Target, a DUF1871 domain-containing protein from unclassified Geomicrobium: MTQTIEIAVKKIIDEWDPQLLLLGGAPLDEYDVEIKQIIVQLEKTSDANHLANRIKQIFDESFSDDHDWNACVRVAHIIWQERSSNH
Binder, the starting nanobody: QVQLVESGGGLVQPGGSLRLSCAASGFTISDYVMGWFRQDPGKEREFVAALNSNGSVTAYADSVKGRFTISRDNAKNTLYLQMNNPKPEDTAVYYCARIGPDSIGVREEDFAYWGQGTQVTVSS

Computed backbone of the complex, before any changes:
Amino acid sequence: MTQTIEIAVKKIIDEWDPQLLLLGGAPLDEYDVEIKQIIVQLEKTSDANHLANRIKQIFDESFSDDHDWNACVRVAHIIWQERSSNH
Amino acid sequence: QVQLVESGGGLVQPGGSLRLSCAASGFTISDYVMGWFRQDPGKEREFVAALNSNGSVTAYADSVKGRFTISRDNAKNTLYLQMNNPKPEDTAVYYCARIGPDSIGVREEDFAYWGQGTQVTVSS
């Protein structure tokens, strides 16, 4: 059975937990709004670094913060590999 | 070899203060999410506080918010927990933990490294 990209992105983002909200006891759907936005951007991006920039924009706007670029790149590459392994 | 050594525990009066230290070796603490957990005998470990790798985000359990502060000194490779206004309910063994790299959250239980713990007792 092929895992859907939505399940993979949720797992990756929730494990990342950049605001430490899930660690602090927030509901498991805490990042689901941002995850939906990432799924939309994934269809519009041309490479992992482009995706990293979109992830940073989404999270910086949602949390009024300056998320670490290297973390966003690392997360984007993991997501990109999950998608690219199906081509 | 990864090691975490907690110190600074002891007896403290309610309303007083105490600072716990965690000296880390074998890795650079600013590369990881670091945290404090605590445990009463016979109970599961409870999350207390965490600090992400660049220090921009902190998280606290609701029971300690406004009273405890997590911090670190990267030059000394040391994590701290400042415990202000402790209550009898804060009595526990406190453990320093390396929770994981920036992109790994709380759900990767097997990645955590723990110290030996330091006892904090808040008199009733």

Residues are numbered sequentially along each chain. Every structure and every outcome here comes from computation; nothing has been measured at the bench.

The site on the target combines a loop, D17 to L20, with the helix residues on either side of it: I12, E15 and W16 before, L23 and G24 after. Close by are R74 and I78 on another helix, and the loop residues D65 and D66. It is a mixed surface, with greasy side chains such as L20 and L23 set among several acids. The starting nanobody meets it with its second and third binding loops (CDR2 and CDR3) and a little framework. In the model, F47 packs against the target's L23 and G24, N52 and A59 against L20, V57 against Q19 and L20, and S103 against R74.

Each trial below changes the running best, which at first is the starting nanobody. Try to guess each answer before reading it.

What happens with the mutation E to L at position 108? This CDR3 residue has no steady contact with the target, and the mutation swaps a negative charge for a greasy side chain.

Result: the variant ranks about level with the starting design, which stays the running best. L108 finds no steady target contact either, although the binder's I104 now packs on the target's R74. A residue that misses the target before and after the change probably has little direct say in binding.

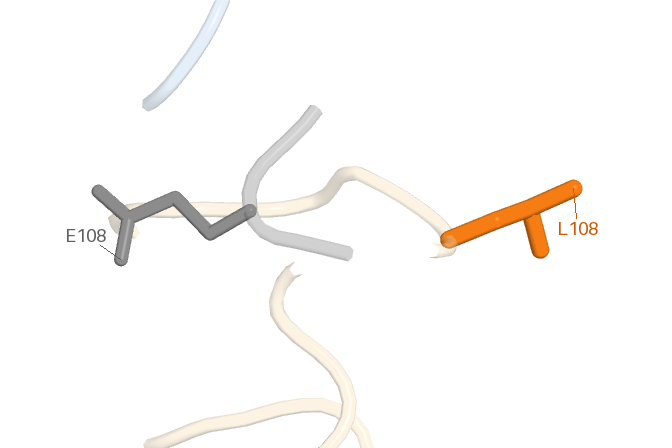
E to L at position 108, old side chain gray and new one orange, with the old binder laid onto the new pose; no target residue is close enough to be drawn. Each close-up shows one of several predicted models, with close polar atoms joined by dashes; the text counts only contacts that most of the models share.

What does V to A at position 57 do? V57 lies in CDR2 and packs on the target's Q19 and L20. Alanine is also apolar, but smaller.

Result: this variant ranks higher and becomes the running best. A57 keeps its packing on Q19 but not on L20. Nearby, the binder's S56 gains an H-bond to the target's D65, and A59 adds packing on L23. The smaller side chain may let its neighbors settle closer to the target.

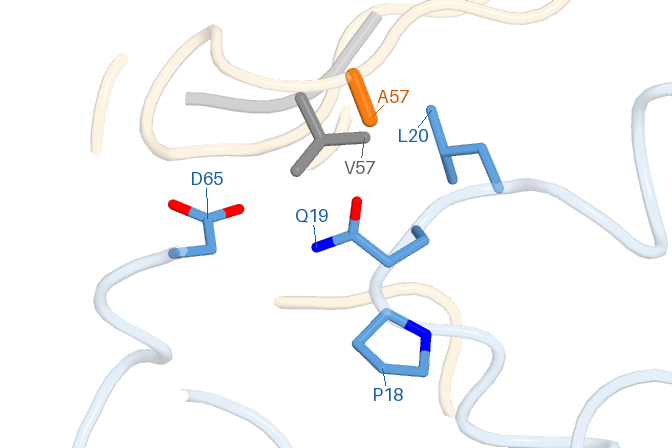
V to A at position 57, with the target's P18, Q19, L20 and D65.

Now take N to D at position 54, also in CDR2. In the running best, N54 H-bonds to the target's D65, and its side chain also H-bonds to the backbone of D66. The new side chain is similar in size but negatively charged. How does it fare?

Result: it is predicted to bind far worse, and the running best stays. The model gives no trustworthy placement for D54, so its contacts can't be read. The likely trouble is charge, since a third acid is being brought up to D65 and D66.

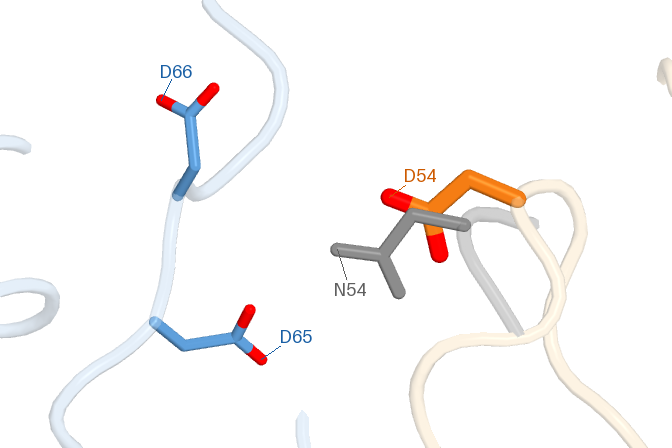
N to D at position 54, with the target's D65 and D66.

How does Y compare with N at position 52? In the running best, this CDR2 side chain H-bonds to the backbone of the target's P18 and packs on L20. Tyrosine is much larger and aromatic, though it can still form H-bonds.

Result: the mutation is expected to hurt badly, and it is not carried forward. The position of Y52 is too uncertain in the model to list new contacts. Its bulk is the likeliest problem.

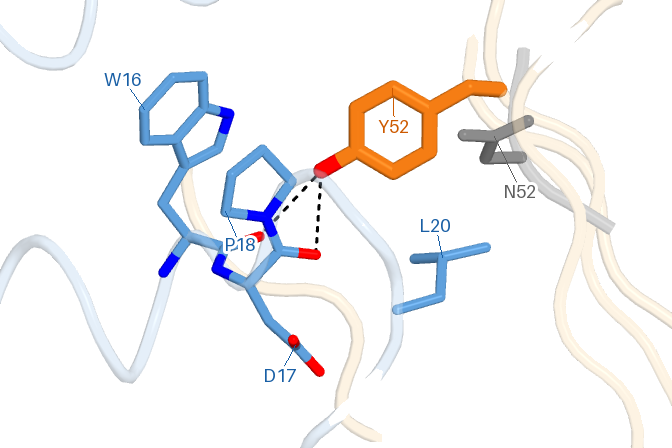
N to Y at position 52, with the target's W16, D17, P18 and L20.

And W at the same position? The residue replaced is again N52, with its H-bond to the backbone of P18 and its packing on L20. Tryptophan is larger still.

Result: W52 ranks far lower than the running best, which is kept. Once more the model can't place the new side chain reliably. With both large aromatics faring so poorly, lack of room at position 52 is a reasonable inference.

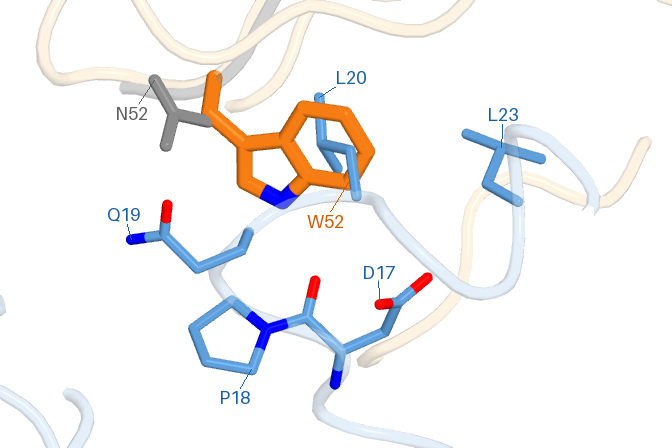
N to W at position 52, the variant laid onto the earlier design's pose, with the target's D17, P18, Q19, L20 and L23.

What about D to E at position 102, in CDR3? D102 packs on the target's A71 and sits close to D68, a residue of the same charge. Glutamate keeps the negative charge on a slightly longer side chain.

Result: by the model, this variant is much more likely to bind, and it becomes the running best. E102 itself makes no steady target contact. The gains lie further along CDR3, where I104 now packs on the target's E15 and I78, and V106 on D17. Moving a negative charge out of D68's neighborhood may be part of the reason.

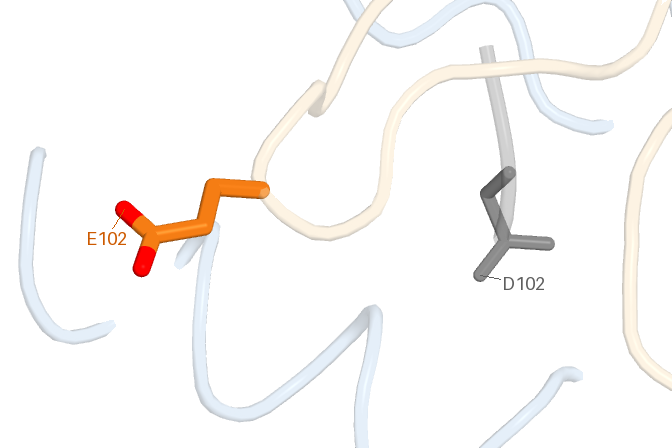
D to E at position 102, with the old binder laid onto the new pose; no target residue is close enough to be drawn.

Does A to K at position 112 change anything? A112 is near the end of CDR3 and has no steady contact with the target. Lysine is long and positively charged, and the target has acids nearby.

Result: the outcome is about even, so the running best stays as it is. K112 reaches no steady contact. The binder's R107 does pack on the target's E15 and form a salt bridge with it, yet the ranking hardly moves, and the contacts don't explain why.

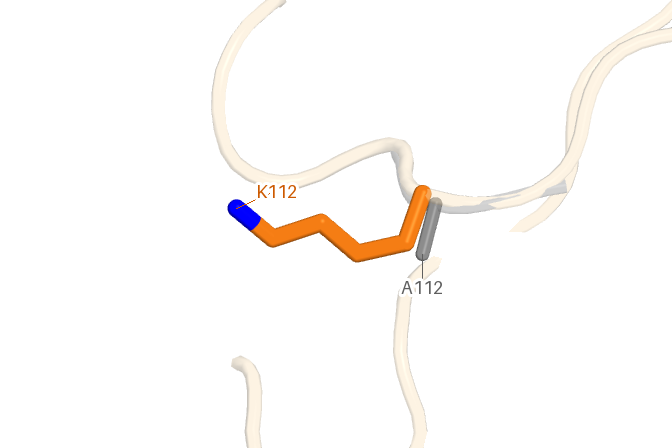
A to K at position 112; no target residue is close enough to be drawn.

Return to position 52, this time with N to S. N52 still H-bonds to the backbone of the target's P18 and packs on L20. Serine is polar too, but smaller. Where does it rank?

Result: roughly equal to the running best, which is retained. S52 only grazes L20, and the H-bond to P18 is no longer seen. Position 52 seems to accept a small polar side chain, even one that touches less, while it is predicted to reject large aromatics.

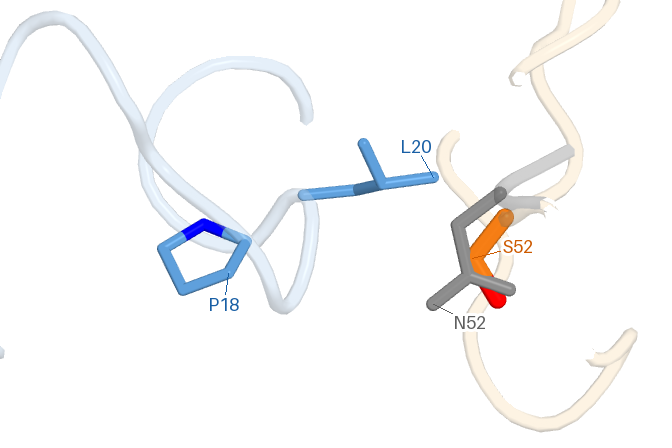
N to S at position 52, with the target's P18 and L20.

What follows from G to Q at position 105? G105 is in CDR3, lightly touching the target's E15 and W16. Glutamine adds a long polar side chain where there was none.

Result: the variant is predicted to bind far worse, and the running best holds. Q105 makes only slight contact with E15. E102 now packs on A71, but I104 loses I78, and V106 loses both D17 and L20. The added bulk probably disturbs the way CDR3 rests on the target.

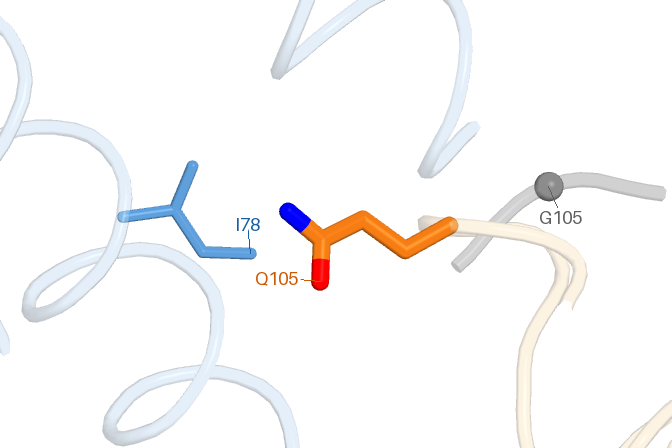
G to Q at position 105, with the old binder laid onto the new pose and the target's I78.

How about S to Y at position 103, also in CDR3? In the running best, S103 is small and makes only slight contact with the target's R74. Tyrosine offers a broad aromatic ring.

Result: it ranks far lower and is set aside. Y103 lightly touches W16 and A71 instead. Meanwhile A59 loses its packing on L20, V106 loses D17, and the H-bond from K65 to the backbone of G24 disappears. A large ring here may push the binder out of its better fit.

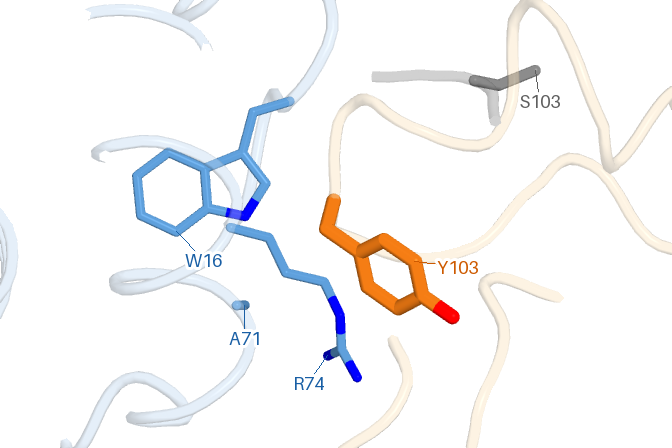
S to Y at position 103, with the old binder laid onto the new pose and the target's W16, A71 and R74.

What if A57 becomes N? This is the CDR2 position that went from V to A earlier. In the running best, A57 packs on the target's Q19 and L20. Asparagine is larger and polar.

Result: N57 is less likely to bind, by the model, and the running best is unchanged. The new side chain H-bonds to the backbone of Q19 and still packs on Q19, but the packing on L20 is gone. The new H-bond may not make up for setting a polar group beside a greasy residue.

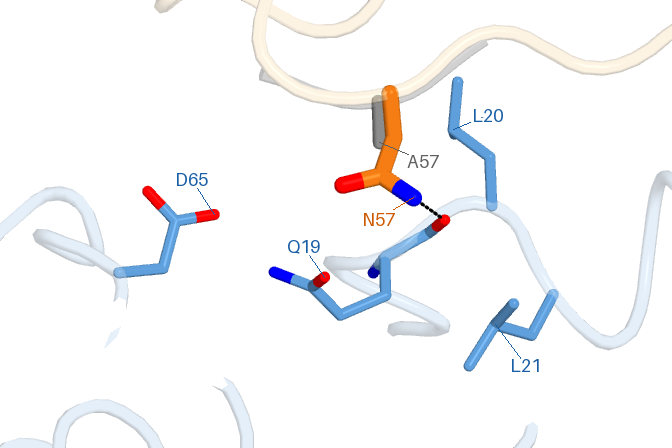
A to N at position 57, with the target's Q19, L20, L21 and D65.

Consider V to G at position 106. V106 is a CDR3 residue that packs on the target's D17, L20 and L23. Glycine removes the side chain altogether. What does the model make of it?

Result: the mutation is expected to hurt, so the running best stays. G106 has no steady contact, and the whole pose shifts. The binder's D31 comes close to D68, a like charge, while its backbone H-bonds to R74, and Y32 packs on R74. Lost are A57 on Q19, I104 on E15, and the H-bond from K65 to the backbone of G24. The missing apolar side chain probably leaves CDR3 less well anchored.

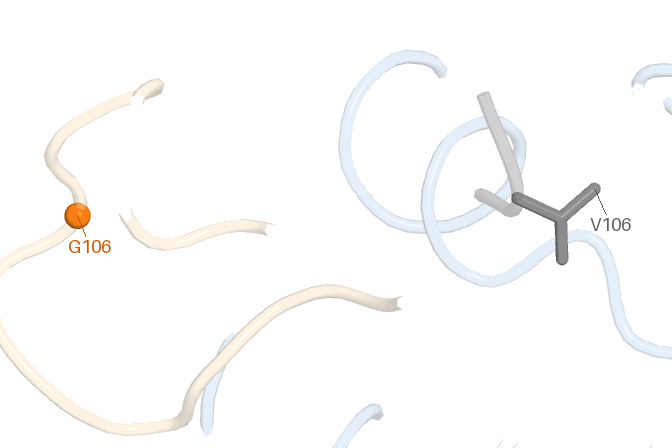
V to G at position 106, with the old binder laid onto the new pose; no target residue is close enough to be drawn.

Would L at position 105 behave differently from Q? It again replaces G105, which lightly touches the target's E15 and W16, but this side chain is greasy.

Result: L105 is predicted to bind far worse, and the running best carries on. The new side chain does pack on E15, but I104 loses I78 and V106 loses D17. The binder's D110 also moves away from E15, a like charge, which alone should be no loss. As polar Q and apolar L both fare badly, size looks the likelier problem than polarity.

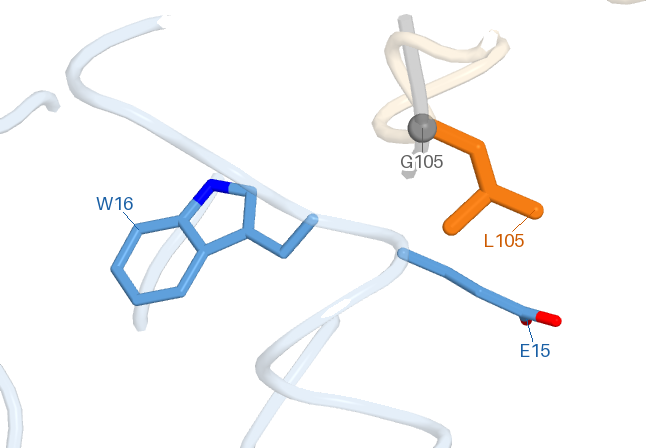
G to L at position 105, with the target's E15 and W16.

What does L to V at position 51 do? L51, in CDR2, only grazes the target's L20. Valine is just slightly smaller and equally greasy.

Result: it ranks far below the running best, which remains. V51 still grazes L20, and S103 gains packing on R74. Yet A59 loses L20, and the H-bonds from N54 to the backbone of D66 and from K65 to the backbone of G24 both vanish. The contacts show what is lost, but not why so small a change costs so much.

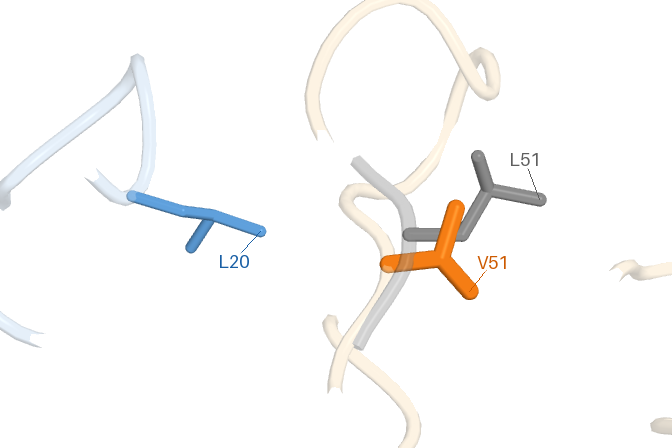
L to V at position 51, with the target's L20.

Next comes S to G at position 56. In the running best, this CDR2 serine H-bonds to the target's D65. Glycine has no side chain to offer. What is the effect?

Result: the variant is much less likely to bind, by the model, and the running best is kept. G56 makes no steady contact with the target. Losing the polar group that faces D65 is the plainest explanation.

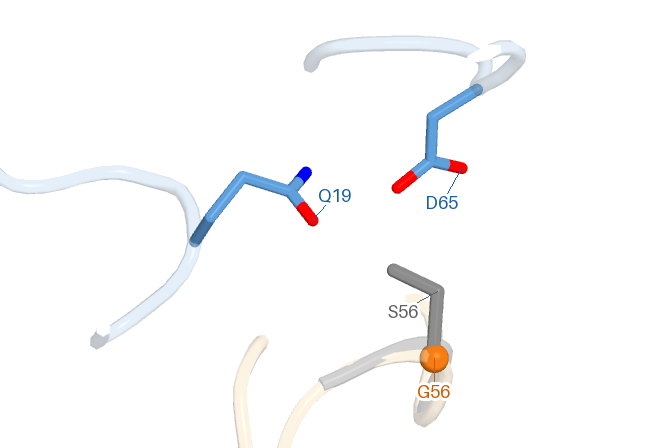
S to G at position 56, with the target's Q19 and D65.

How does M do at position 106? V106 packs on the target's D17, L20 and L23. Methionine is also apolar, but longer and more flexible.

Result: it is predicted to bind far worse, and the running best stands. M106 packs on R74 rather than on V106's three partners. I104 gains W16 but loses R74, K65 loses its H-bond to the backbone of G24, and D110 is no longer close to E15. The longer side chain probably doesn't fit where valine does.

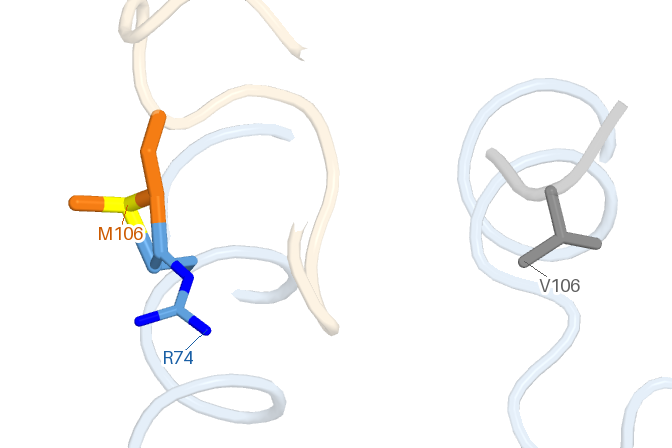
V to M at position 106, with the old binder laid onto the new pose and the target's R74.

And L to D at position 51? L51 grazes the target's L20, as before. Aspartate replaces a greasy side chain with a charged one.

Result: the mutation ranks far lower, and the running best is not replaced. D51 still grazes L20, but N52 loses both its H-bond to the backbone of P18 and its packing on L20, and N54 loses its H-bond to the backbone of D66. A charge is likely a poor match for this greasy spot.

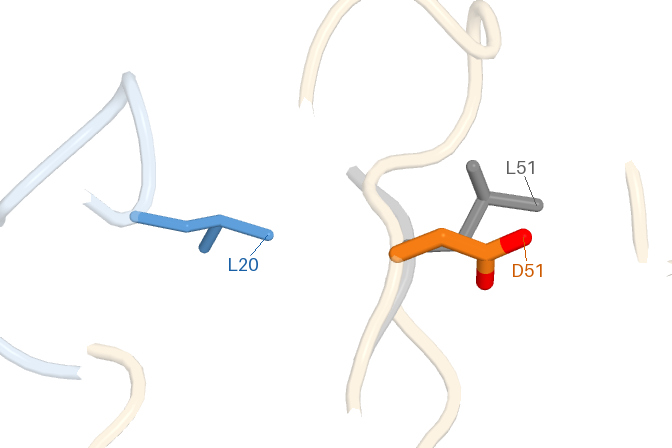
L to D at position 51, with the target's L20.

The overall best design is therefore the starting nanobody with two mutations, V to A at position 57 and D to E at position 102. It ranks far higher than the start, and the model has moderate confidence in its interface.

Best design: QVQLVESGGGLVQPGGSLRLSCAASGFTISDYVMGWFRQDPGKEREFVAALNSNGSATAYADSVKGRFTISRDNAKNTLYLQMNNPKPEDTAVYYCARIGPESIGVREEDFAYWGQGTQVTVSS

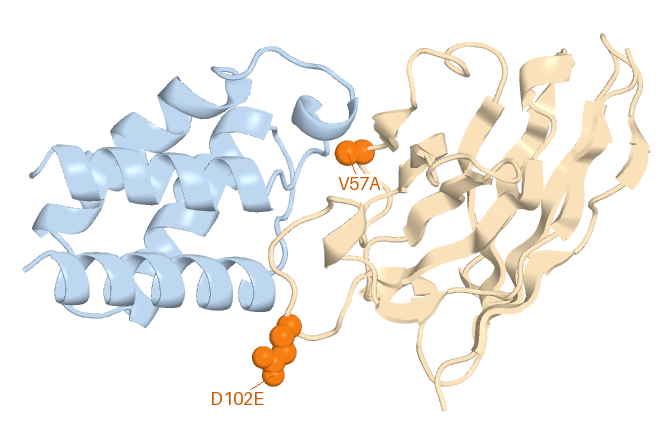
The whole final complex, target pale blue and binder pale orange, with the side chains that differ from the start as orange spheres.

What does this target want from a binder? The predictions favor a CDR2 that is compact and polar where it meets the acidic loop. Position 54 should stay N, which H-bonds to D65 and to the backbone of D66; the acid tried there fares far worse. Position 56 should keep the serine that H-bonds to D65. Position 52 suits a small polar residue, N or S, and not a large aromatic. Position 57 does best with small, apolar A, ahead of both V and N. Position 51 should stay L, even though it hardly touches the target.

In CDR3, the predictions favor V at position 106, packed on D17, L20 and L23; both removing that side chain and lengthening it are expected to hurt. Position 105 should stay G and position 103 a small S, since the larger side chains tried there cost contacts elsewhere. At position 102, E is preferred to D, perhaps because it keeps its charge away from D68. Positions 108 and 112 look tolerant of the single change tried at each.

F47, A59, K65 and I104 also contact the target in the best model, but none was mutated, so their importance remains an inference. The broader advice is to match L20 and L23 with compact apolar side chains, to meet D65 and D66 with neutral H-bonding ones, and to avoid adding acids or bulk in these places.